Design notes on a nanobody against an ImmA/IrrE family metallo-endopeptidase

The target is an ImmA/IrrE family metallo-endopeptidase from Corynebacterium, possibly one domain of it: MTKSLHDLATLHHIHITWHTGGPKGAWLPSTRQISLRADMSDTQTLCTLAHELGHALQRHHACSDGKQERQADKWAANTLITIDEYAQAELLHDGHPGAIADELGVTRHLVEAWQSIYENQLTLRKAA

The binder is a nanobody of 112 residues, and the first baseline is this sequence: EVQLVESGGGLVQAGGSLRLSCVASGITGFDFHVAWYRQPPGNERDWVATIRGDRPIYADSVKGRFTVSRDNAKNTLYLQMNSLEPEDTATYYCWDRILKIWGQGTLVTVSS

A model of the two together, with the target as the first chain:
């Protein structure tokens, strides 16, 4: 399920480890590690790993702020969801984020993050 | 090094069929977000089909005619193209969105 994300981590010399309890994931820049909480669904694990890779590849600090969290979500959303695939899923499900998330195999949170990005792009294009 | 290599393109008459392959090397395999794109002569790249895990998704223009599939043992993505039309003439590319790599492309020419 996540082989491509593991390959990406390996190419960037990032180690993936697991933990019990606490946050879903963590990016640890001092040791170049991503830690993922055990007992998440495959979909939650996929989206959490993508989010933490977003931190790692954008060189975020260990103590991320709200901006860095939005940047990590943006990276994960753009990586796991393309406009073409989203448009097809939206047509099938009338824009409902839960149904689109099921179709695309991602979390509802990630679909909502993607939708926010798209709405901002439309707003900027109209204002130009 | 990581590479995607497409093959199977060629000249085919309208109504015919072709099977394209995309072989990955330097990675452990395709498993989530691999796609076919095509670029008609003088035009931009258009999305054709994606296989997400075991779920194919198709552009409307190819639904019912094209089938995307994956062989994980061979690290190979396939595109079976049936009922080809001249409008399908393009260079076909595979793309791994996670690793952000494109293949070199394989040319498909459909003649009337």
């Amino acid at each position: 399920m996540t082989k491509s994300l593991h390959d990406l981590a390996t190419l960037h010399h990032i180690h993936i480890t697991w933990h019990t309890g606490g946050p879903k994931g963590a990016w640890l820049p001092s040791t170049r590690q991503i830690s993922l909480r055990a007992d998440m669904s495959d979909t939650q694990t996929l989206c959490t790993l993508a989010h933490e890779l977003g931190h790692a590849l954008q060189r975020h600090h260990a103590c991320s702020d709200g901006k860095q969290e939005r940047q990590a979500d943006k990276w994960a959303a753009n990586t796991l969801i393309t406009i073409d695939e989203y448009a097809q899923a939206e047509l099938l499900h009338d824009g409902h984020p839960g149904a689109i998330a099921d179709e695309l195999g991602v979390t509802r949170h990630l679909v909502e993050a993607w939708q926010s990005i798209y709405e901002n792009q439309l707003t900027l294009r109209k204002a130009a | 090094e990581v590479q995607l290599v497409e093959s199977g393109g060629g000249l085919v008459q309208a109504g015919g069929s072709l099977r394209l392959s995309c072989v990955a090397s330097g990675i452990t395999g395709f498993d989530f977000h691999v796609a076919w794109y095509r670029q008609p002569p003088g035009n931009e790249r258009d999305w054709v089909a994606t296989i997400r895990g075991d779920r194919p998704i198709y552009a409307d223009s190819v639904k019912g005619r094209f089938t995307v599939s994956r062989d994980n043992a061979k690290n190979t993505l396939y595109l079976q193209m049936n009922s080809l039309e001249p409008e399908d003439t393009a260079t076909y590319y595979c793309w791994d969105r996670i690793l952000k790599i494109w293949g070199q492309g394989t040319l498909v020419t459909v003649s009337s």

Both chains are numbered sequentially from their first residue. The site on the target combines its N-terminal stretch (Met1 to Leu11), Leu46, the segment from Asn78 to Gln88, and the stretch from Asp102 to Val106. It is mixed in character: target Leu5, Leu8, Leu11, Leu46 and Leu80 offer nonpolar surface, while target Asp7, Asp84, Glu85, Asp102 and Glu103 are acidic and Lys3 is basic. In the nanobody, CDR1 lies over the N-terminal stretch, CDR2 over Glu85, Gln88 and the 102 to 104 region, and CDR3 over Ser4 to Leu8 and Thr79 to Thr82. Structures and binding verdicts alike are predictions from a computed model of the interface, not measurements. Each design alters the baseline, meaning the best design so far, and its changes are kept only if it ranks higher.

Design 1. The changes are Gly29 to Arg and His33 to Tyr, both in CDR1. The pair is predicted to destabilize the complex, and the baseline stays. In the baseline, Gly29 lightly touches target Lys3, Ser4 and Asp7, and His33 grazes target Leu80. The model finds no reliable placement for the new side chains. Both are larger, so crowding is a possible reason, but the contacts don't show which change matters more.

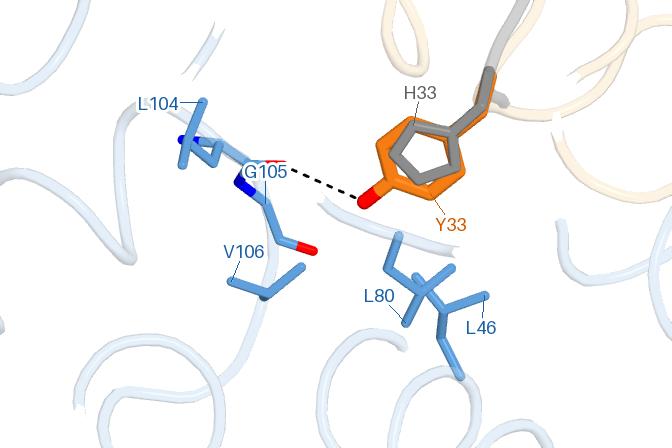
Close-up of binder His33 to Tyr, old side chain gray, new one orange, with target residues Leu46, Leu80, Leu104, Gly105 and Val106 in blue. Throughout, dashed lines are the polar contacts of just the one model drawn; the discussion ignores those that don't recur across predictions.

Design 2. Phe32 becomes Asp in CDR1, Tyr58 becomes Asn in CDR2, and Ile98 becomes Val in CDR3. The calculation strongly disfavors this set, and the baseline is unchanged. Phe32 packs against target Met1, Leu46 and Leu80, and Ile98 against target Ser4, Leu5 and Leu8; Tyr58 has no steady contact. The variant's pose is too uncertain to read. A likely contributor is the charge that Asp32 brings to a nonpolar patch, though the three changes are not separated.

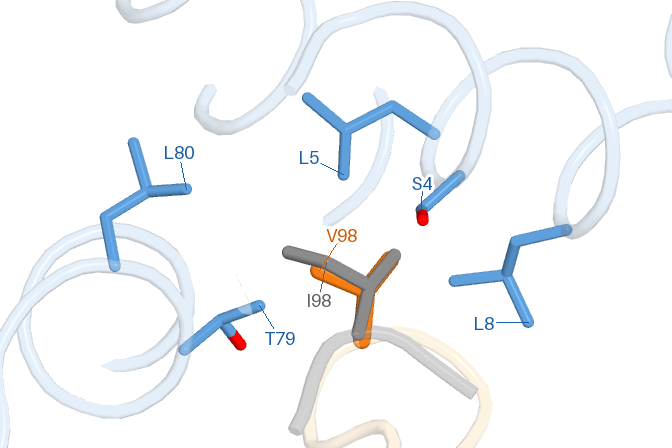
Close-up of binder Ile98 to Val beside target Ser4, Leu5, Leu8, Thr79 and Leu80.

Design 3. His33 to Phe is combined with two CDR2 changes, Arg55 to Met and Tyr58 to Lys. Together they are predicted to be neutral, so the baseline stands. Phe33 now packs on target Leu46 and Leu80, where His33 only brushed Leu80. In exchange, Met55 loses the hydrogen bonds Arg55 makes to the backbone of target Asp102 and Glu103. Lys58 lightly touches target Gln88, while Val2 lets go of Leu11 and Asp31 loses its bond to the Met1 backbone. The nonpolar gain and the polar losses may roughly cancel.

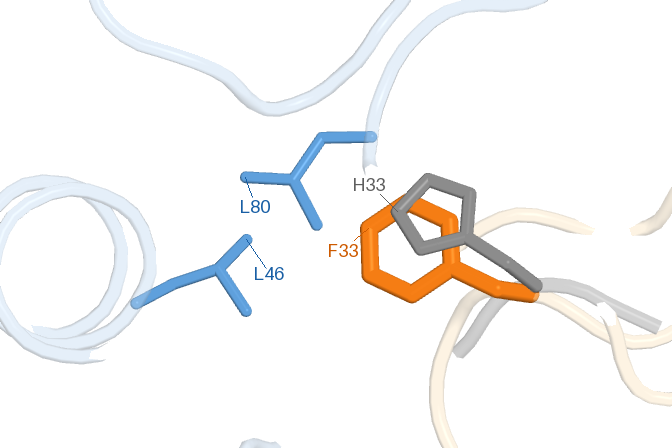
Close-up of binder His33 to Phe with target Leu46 and Leu80.

Design 4. Asp31 in CDR1 changes to Tyr, and Ile98 in CDR3 to Gln. The result ranks far lower than the baseline, which is retained. Asp31 hydrogen-bonds to the backbone of target Met1, Thr2, Lys3 and Ser4 and to the Ser4 side chain, and it packs on Met1 and Lys3. Ile98 sits on target Ser4, Leu5 and Leu8. No trustworthy pose emerges for the variant. Tyr31 lacks the negative charge that suits Lys3, and Gln98 is polar where the baseline is greasy; either could contribute.

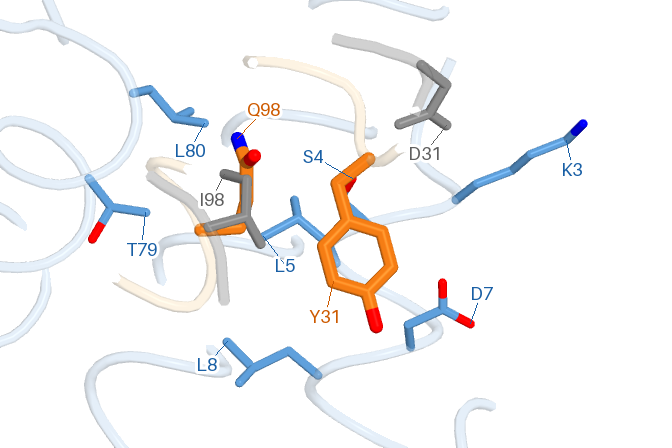
Close-up of binder Asp31 to Tyr and Ile98 to Gln, laid onto the earlier design's pose, with target Lys3, Ser4, Leu5, Asp7, Leu8, Thr79 and Leu80.

Design 5. This one takes Arg52 to Tyr in CDR2, with Asp96 to Gly and Leu99 to Ile in CDR3. It is predicted to be strongly deleterious, and nothing is carried forward. Arg52 forms a salt bridge with target Glu85, packs on Glu85 and Leu104, and hydrogen-bonds to the backbone of Leu80 and Leu104. Asp96 only skims target Ser4, and Leu99 packs on Asp7 and Leu8. The new contacts cannot be read with confidence. Tyr52 has no positive charge to offer Glu85, which probably hurts, though the other changes may add to the loss.

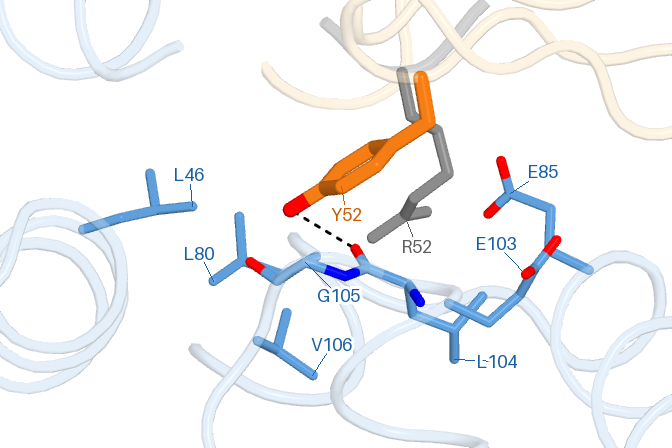
Close-up of binder Arg52 to Tyr near target Leu46, Leu80, Glu85, Glu103, Leu104, Gly105 and Val106.

Design 6. Asp31 goes to Asn and Ile98 to Leu, two changes that barely alter size. Even so, the complex is predicted to be strongly destabilized, and the baseline holds. Asp31's bonds to the target's first four residues and Ile98's packing on Ser4, Leu5 and Leu8 are both put at risk, and the model gives no dependable replacement. Asn31 removes the negative charge near target Lys3, a plausible reason, but a share for Leu98 cannot be excluded.

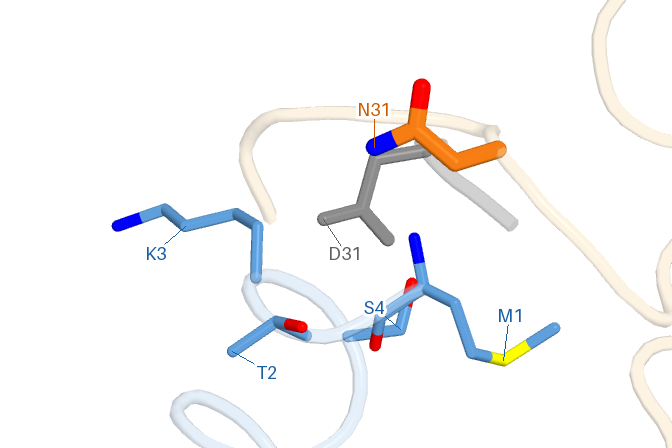
Close-up of binder Asp31 to Asn with target Met1, Thr2, Lys3 and Ser4.

Design 7. Three charged residues become neutral: Asp31 to Gln, Arg52 to Asn and Arg55 to Asn. The calculation disfavors the set by a wide margin, leaving the baseline in place. In the baseline, Asp31 holds the target's N-terminal stretch, Arg52 pairs with target Glu85, and Arg55 hydrogen-bonds to the backbone of Asp102 and Glu103. The variant has no well-defined pose. Losing charges that complement Lys3 and Glu85 is the likely problem, with no way to rank the three.

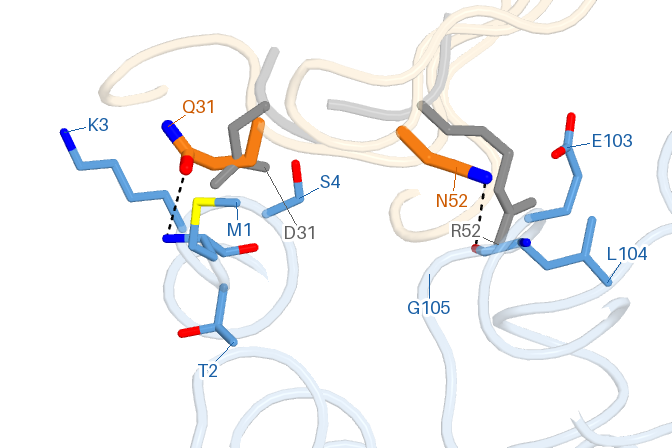
Close-up of binder Asp31 to Gln and Arg52 to Asn with target Met1, Thr2, Lys3, Ser4, Glu103, Leu104 and Gly105.

Design 8. Thr28 to Phe, Arg52 to Tyr and Ile98 to Arg touch all three CDRs. The design ranks far below the baseline, which is kept. Thr28 bonds to target Asp7 through both its backbone and its side chain, Arg52 pairs with Glu85, and Ile98 packs on Ser4, Leu5 and Leu8. The modelled placement is again unreliable. Phe28 cannot make a side-chain hydrogen bond, Tyr52 lacks Arg's charge, and Arg98 brings charge to a leucine-rich patch, so several causes are possible.

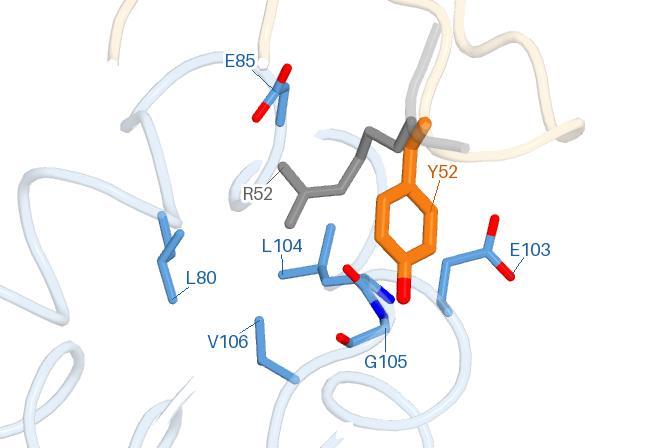
Close-up of binder Arg52 to Tyr, laid onto the earlier design's pose, with target Leu80, Glu85, Glu103, Leu104, Gly105 and Val106.

Design 9. Only Asp31 to Tyr and Arg52 to Asn are made here. The pair is predicted to be strongly deleterious, and the baseline remains. Asp31's bonds to target Met1 through Ser4 and Arg52's salt bridge to target Glu85 are the contacts at stake, and the model cannot place the substitutes. Both changes remove a charge that complements the target, which probably accounts for much of the drop.

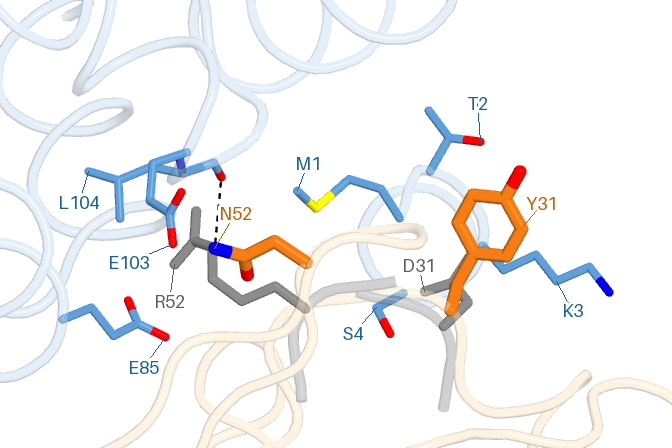
Close-up of binder Asp31 to Tyr and Arg52 to Asn with target Met1, Thr2, Lys3, Ser4, Glu85, Glu103 and Leu104.

Design 10. Phe32 becomes His, and Leu99 becomes Gly. This is another large predicted destabilization, and the baseline does not move. Phe32 covers target Met1, Leu46 and Leu80; Leu99 packs on Asp7 and Leu8. The variant's contacts are not resolved. His is more polar than Phe, and Gly has no side chain to pack with, so a loss of nonpolar contact is the probable reason.

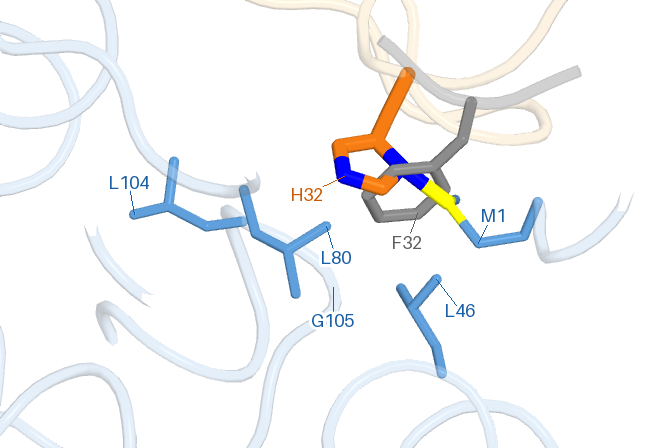
Close-up of binder Phe32 to His with target Met1, Leu46, Leu80, Leu104 and Gly105.

Design 11. His33 changes to Thr and Thr50, in CDR2, to Ser. The pair is predicted to be beneficial and becomes the new baseline. Thr33 still only grazes target Leu80, but Ser50 hydrogen-bonds to and packs on target Glu85, which Thr50 barely reached. Elsewhere, Arg55 gains a salt bridge with Glu103, Trp47 packs on Gln88 and Phe32 on Gly105, while Val2 loses Leu11 and Asp31 loses its bond to the Ser4 side chain. The added polar and charged contacts to the acidic residues may explain the gain.

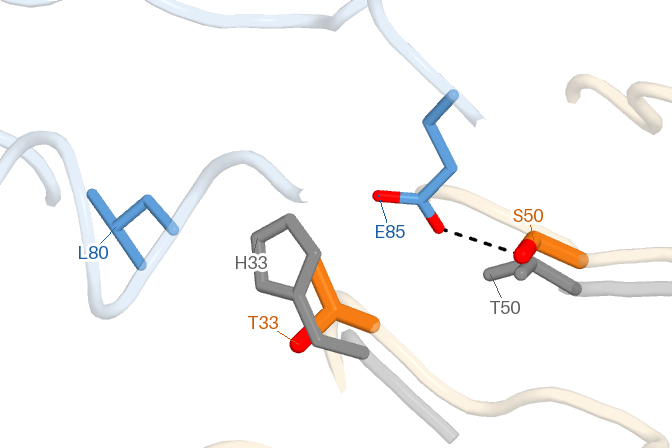
Close-up of binder His33 to Thr and Thr50 to Ser with target Leu80 and Glu85.

Design 12. Gly29 to Asp, Arg52 to Glu and Tyr58 to Arg are tried on the new baseline. They are strongly disfavored by the calculation, and none is kept. Gly29 and Tyr58 make only light contact, with target Ser4 and Gln88, whereas Arg52 pairs with target Glu85. No firm pose is available for the variant. Glu52 would set negative charge against negative charge, a likely source of trouble, although the other two changes are not cleared.

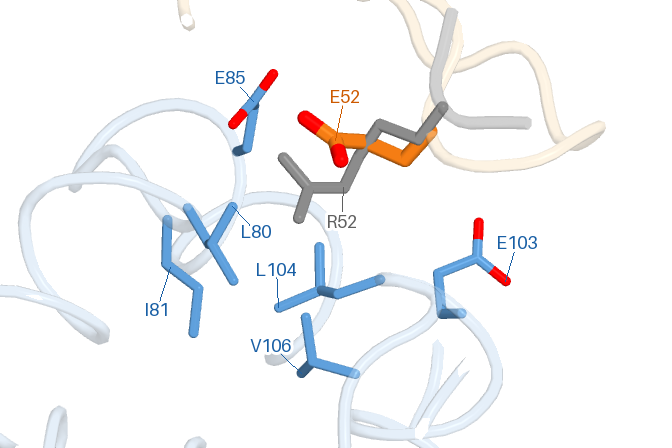
Close-up of binder Arg52 to Glu, laid onto the earlier design's pose, with target Leu80, Ile81, Glu85, Glu103, Leu104 and Val106.

Design 13. Gly53 in CDR2 changes to Leu, and Arg97 in CDR3 to Trp. The complex is predicted to be strongly destabilized, so the baseline stays. Leu53 gains packing on target Met1. Arg97 had bonded to the backbone of target Thr79 and Leu80, packed on both and on Thr82, and paired with Glu85; Trp97 keeps only the Thr82 packing. New hydrogen bonds from Gly29, Asp31 and Thr33 do not make up for this. The missing hydrogen bonds to the target backbone are a probable reason.

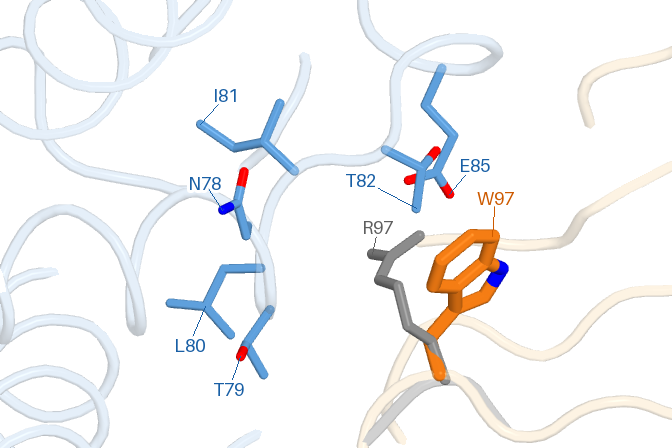
Close-up of binder Arg97 to Trp with target Asn78, Thr79, Leu80, Ile81, Thr82 and Glu85.

Design 14. Arg97 goes to Asn and Leu99 to Phe, both in CDR3. The calculation favors this pair by a wide margin, and it becomes the baseline. Asn97 gives up the salt bridge with target Glu85 but hydrogen-bonds to the backbone of Asn78 and Thr79 and still packs on Thr82. Phe99 packs on Asp7 and Leu8, as Leu99 did. Tyr37 also gains a hydrogen bond to Asp84, and Asp31 regains one to Ser4. Asn's small polar side chain seems to suit the exposed backbone here, but the two changes are never separated.

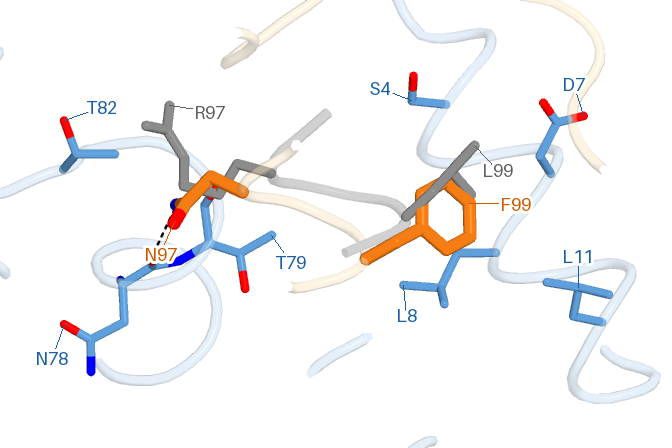
Close-up of binder Arg97 to Asn and Leu99 to Phe with target Ser4, Asp7, Leu8, Leu11, Asn78, Thr79 and Thr82.

Design 15. Three CDR1 residues shrink: Ile27 to Val, Phe32 to Val and Val34 to Gly. The design ranks higher and is carried forward. Val27 still packs on target Asp7. Val32 keeps Leu46 and Leu80 but drops Met1 and Val106, and position 34 has no steady contact before or after. Thr28 now packs on Lys3, and Phe99 shifts from Asp7 to Ser4. These modest exchanges do not clearly explain the improvement.

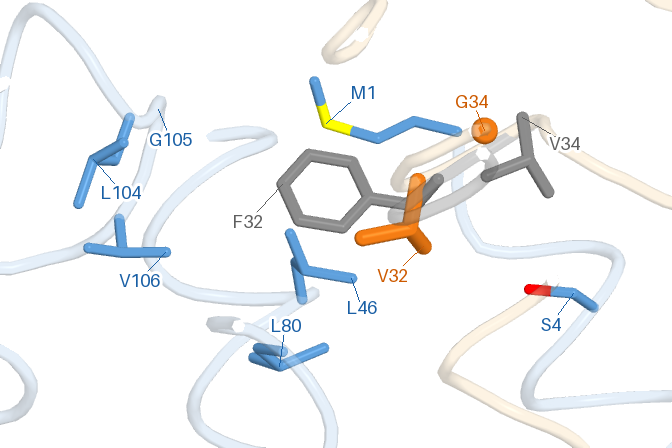
Close-up of binder Phe32 to Val and Val34 to Gly with target Met1, Ser4, Leu46, Leu80, Leu104, Gly105 and Val106.

Design 16. Arg52 changes to His and Ile98 to Asp. The pair is predicted to be strongly deleterious and is dropped. Arg52 still holds target Glu85 in the baseline, and Ile98 packs on Ser4, Leu5, Leu8 and Thr79. The variant's pose is not reliable. Asp98 would place a charge against leucines, and His is a weaker base than Arg, so both changes may contribute.

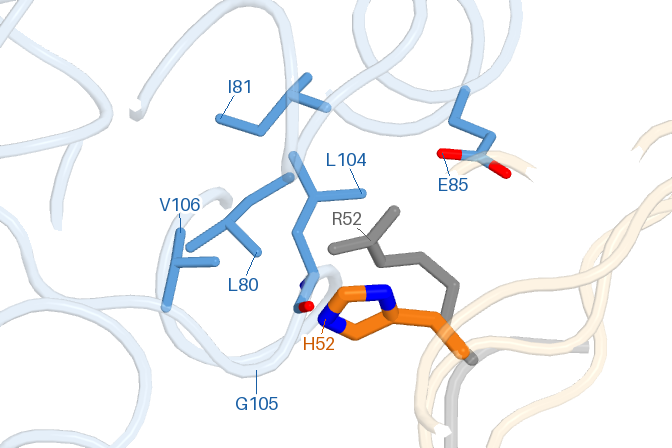
Close-up of binder Arg52 to His, laid onto the earlier design's pose, with target Leu80, Ile81, Glu85, Leu104, Gly105 and Val106.

Design 17. Thr33 becomes Ser and Phe99 becomes His. The design ranks lower, and the baseline is kept. Ser33 preserves the hydrogen bond to target Glu85, but His99 loses all the packing Phe99 has on Ser4, Leu8 and Leu11. The loss of nonpolar contact at 99 is the more likely cause.

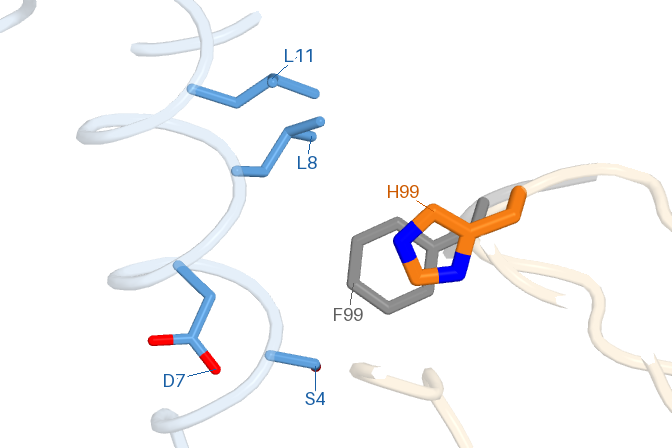
Close-up of binder Phe99 to His with target Ser4, Asp7, Leu8 and Leu11.

Design 18. Two CDR2 changes are made, Arg55 to Lys and Ile57 to Phe. They are predicted to be neutral, and the baseline stands. Lys55 keeps the salt bridge with target Glu103 and adds a hydrogen bond to the Asp102 backbone. Phe57 moves its packing from Gln88 to Glu103 and Leu104. Against this, Tyr58 and Asp60 lose hydrogen bonds to Gln88, and Tyr37 no longer packs on Asp84. Gains and losses appear to balance.

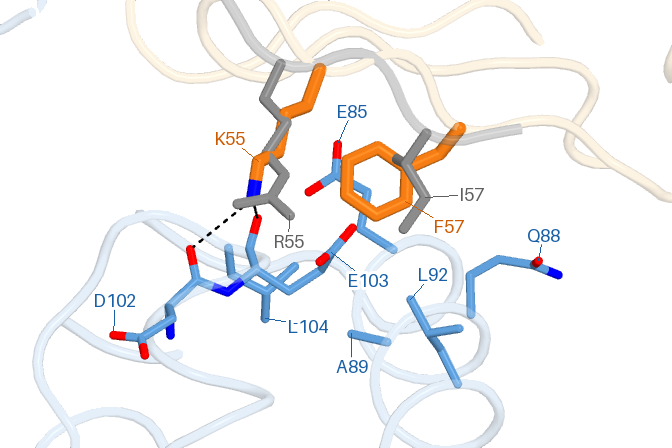
Close-up of binder Ile57 to Phe and Arg55 to Lys with target Glu85, Gln88, Ala89, Leu92, Asp102, Glu103 and Leu104.

Design 19. Thr33 to Val is joined by Asn97 to Ile and Ile98 to Ala. The set ranks far lower, and the baseline is retained. Val33 loses the hydrogen bond to target Glu85. Ile97 packs on Thr79, Leu80, Ile81 and Thr82 but gives up the bonds to the backbone of Asn78 and Thr79, and Ala98 only lightly touches the residues Ile98 packed on. Lys100 also loses its bond to the Asn78 backbone. Fewer hydrogen bonds and a smaller side chain at 98 are likely reasons, in unknown proportion.

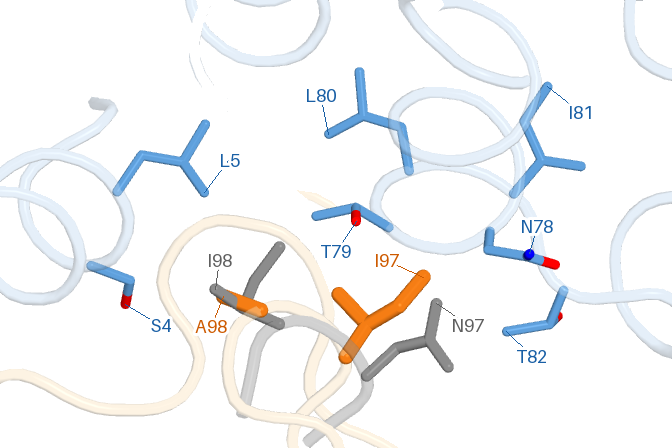
Close-up of binder Asn97 to Ile and Ile98 to Ala with target Ser4, Leu5, Asn78, Thr79, Leu80, Ile81 and Thr82.

The best design overall is design 15, which ranks far higher than the starting nanobody and has a confidently modelled interface. It carries Val27, Val32, Thr33, Gly34, Ser50, Asn97 and Phe99: EVQLVESGGGLVQAGGSLRLSCVASGVTGFDVTGAWYRQPPGNERDWVASIRGDRPIYADSVKGRFTVSRDNAKNTLYLQMNSLEPEDTATYYCWDNIFKIWGQGTLVTVSS

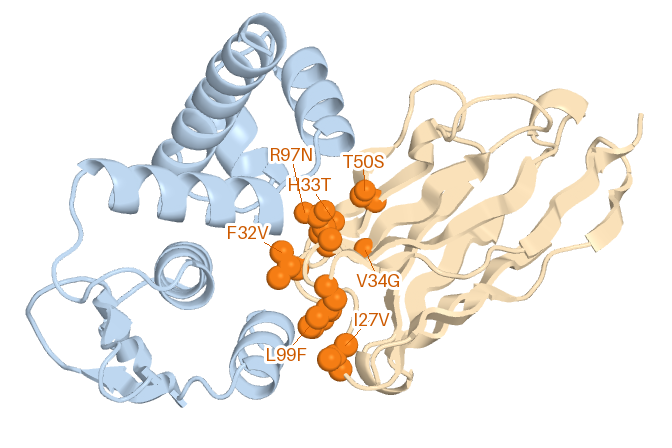
The whole final complex, target pale blue and binder pale orange, with the side chains that differ from the start shown as orange spheres.

What the predictions favor for this target is a set of charged and polar anchors around nonpolar contacts. Binder position 31 wants the acid Asp, which holds the target's first residues beside Lys3; Asn, Gln and Tyr all appear in designs that rank far lower. Position 52 wants Arg, facing target Glu85 and the backbone of Leu80 and Leu104; Tyr, Asn, His and Glu all fare badly. Position 98 wants Ile against Leu5 and Leu8, since polar, charged, smaller and even similar nonpolar residues all accompany large losses. These three positions were always changed in company, so their individual weights remain uncertain.

Position 97 favors a side chain that hydrogen-bonds to the target backbone around Asn78 and Thr79: Asn does so in the best design, while Trp and Ile do not. Position 99 favors a sizeable nonpolar side chain, with Phe in the best design and Gly or His in poorer ones. Position 32 should stay nonpolar; Val serves, whereas Asp and His appear in strongly disfavored sets. Small polar residues, Thr33 and Ser50, suit the approach to Glu85. Position 55 is more forgiving: Lys keeps the link to Glu103, and even Met belongs to a neutral set. The main things to avoid are removing the charges at 31 and 52, placing acid opposite Glu85, and putting polar or charged groups against the leucines.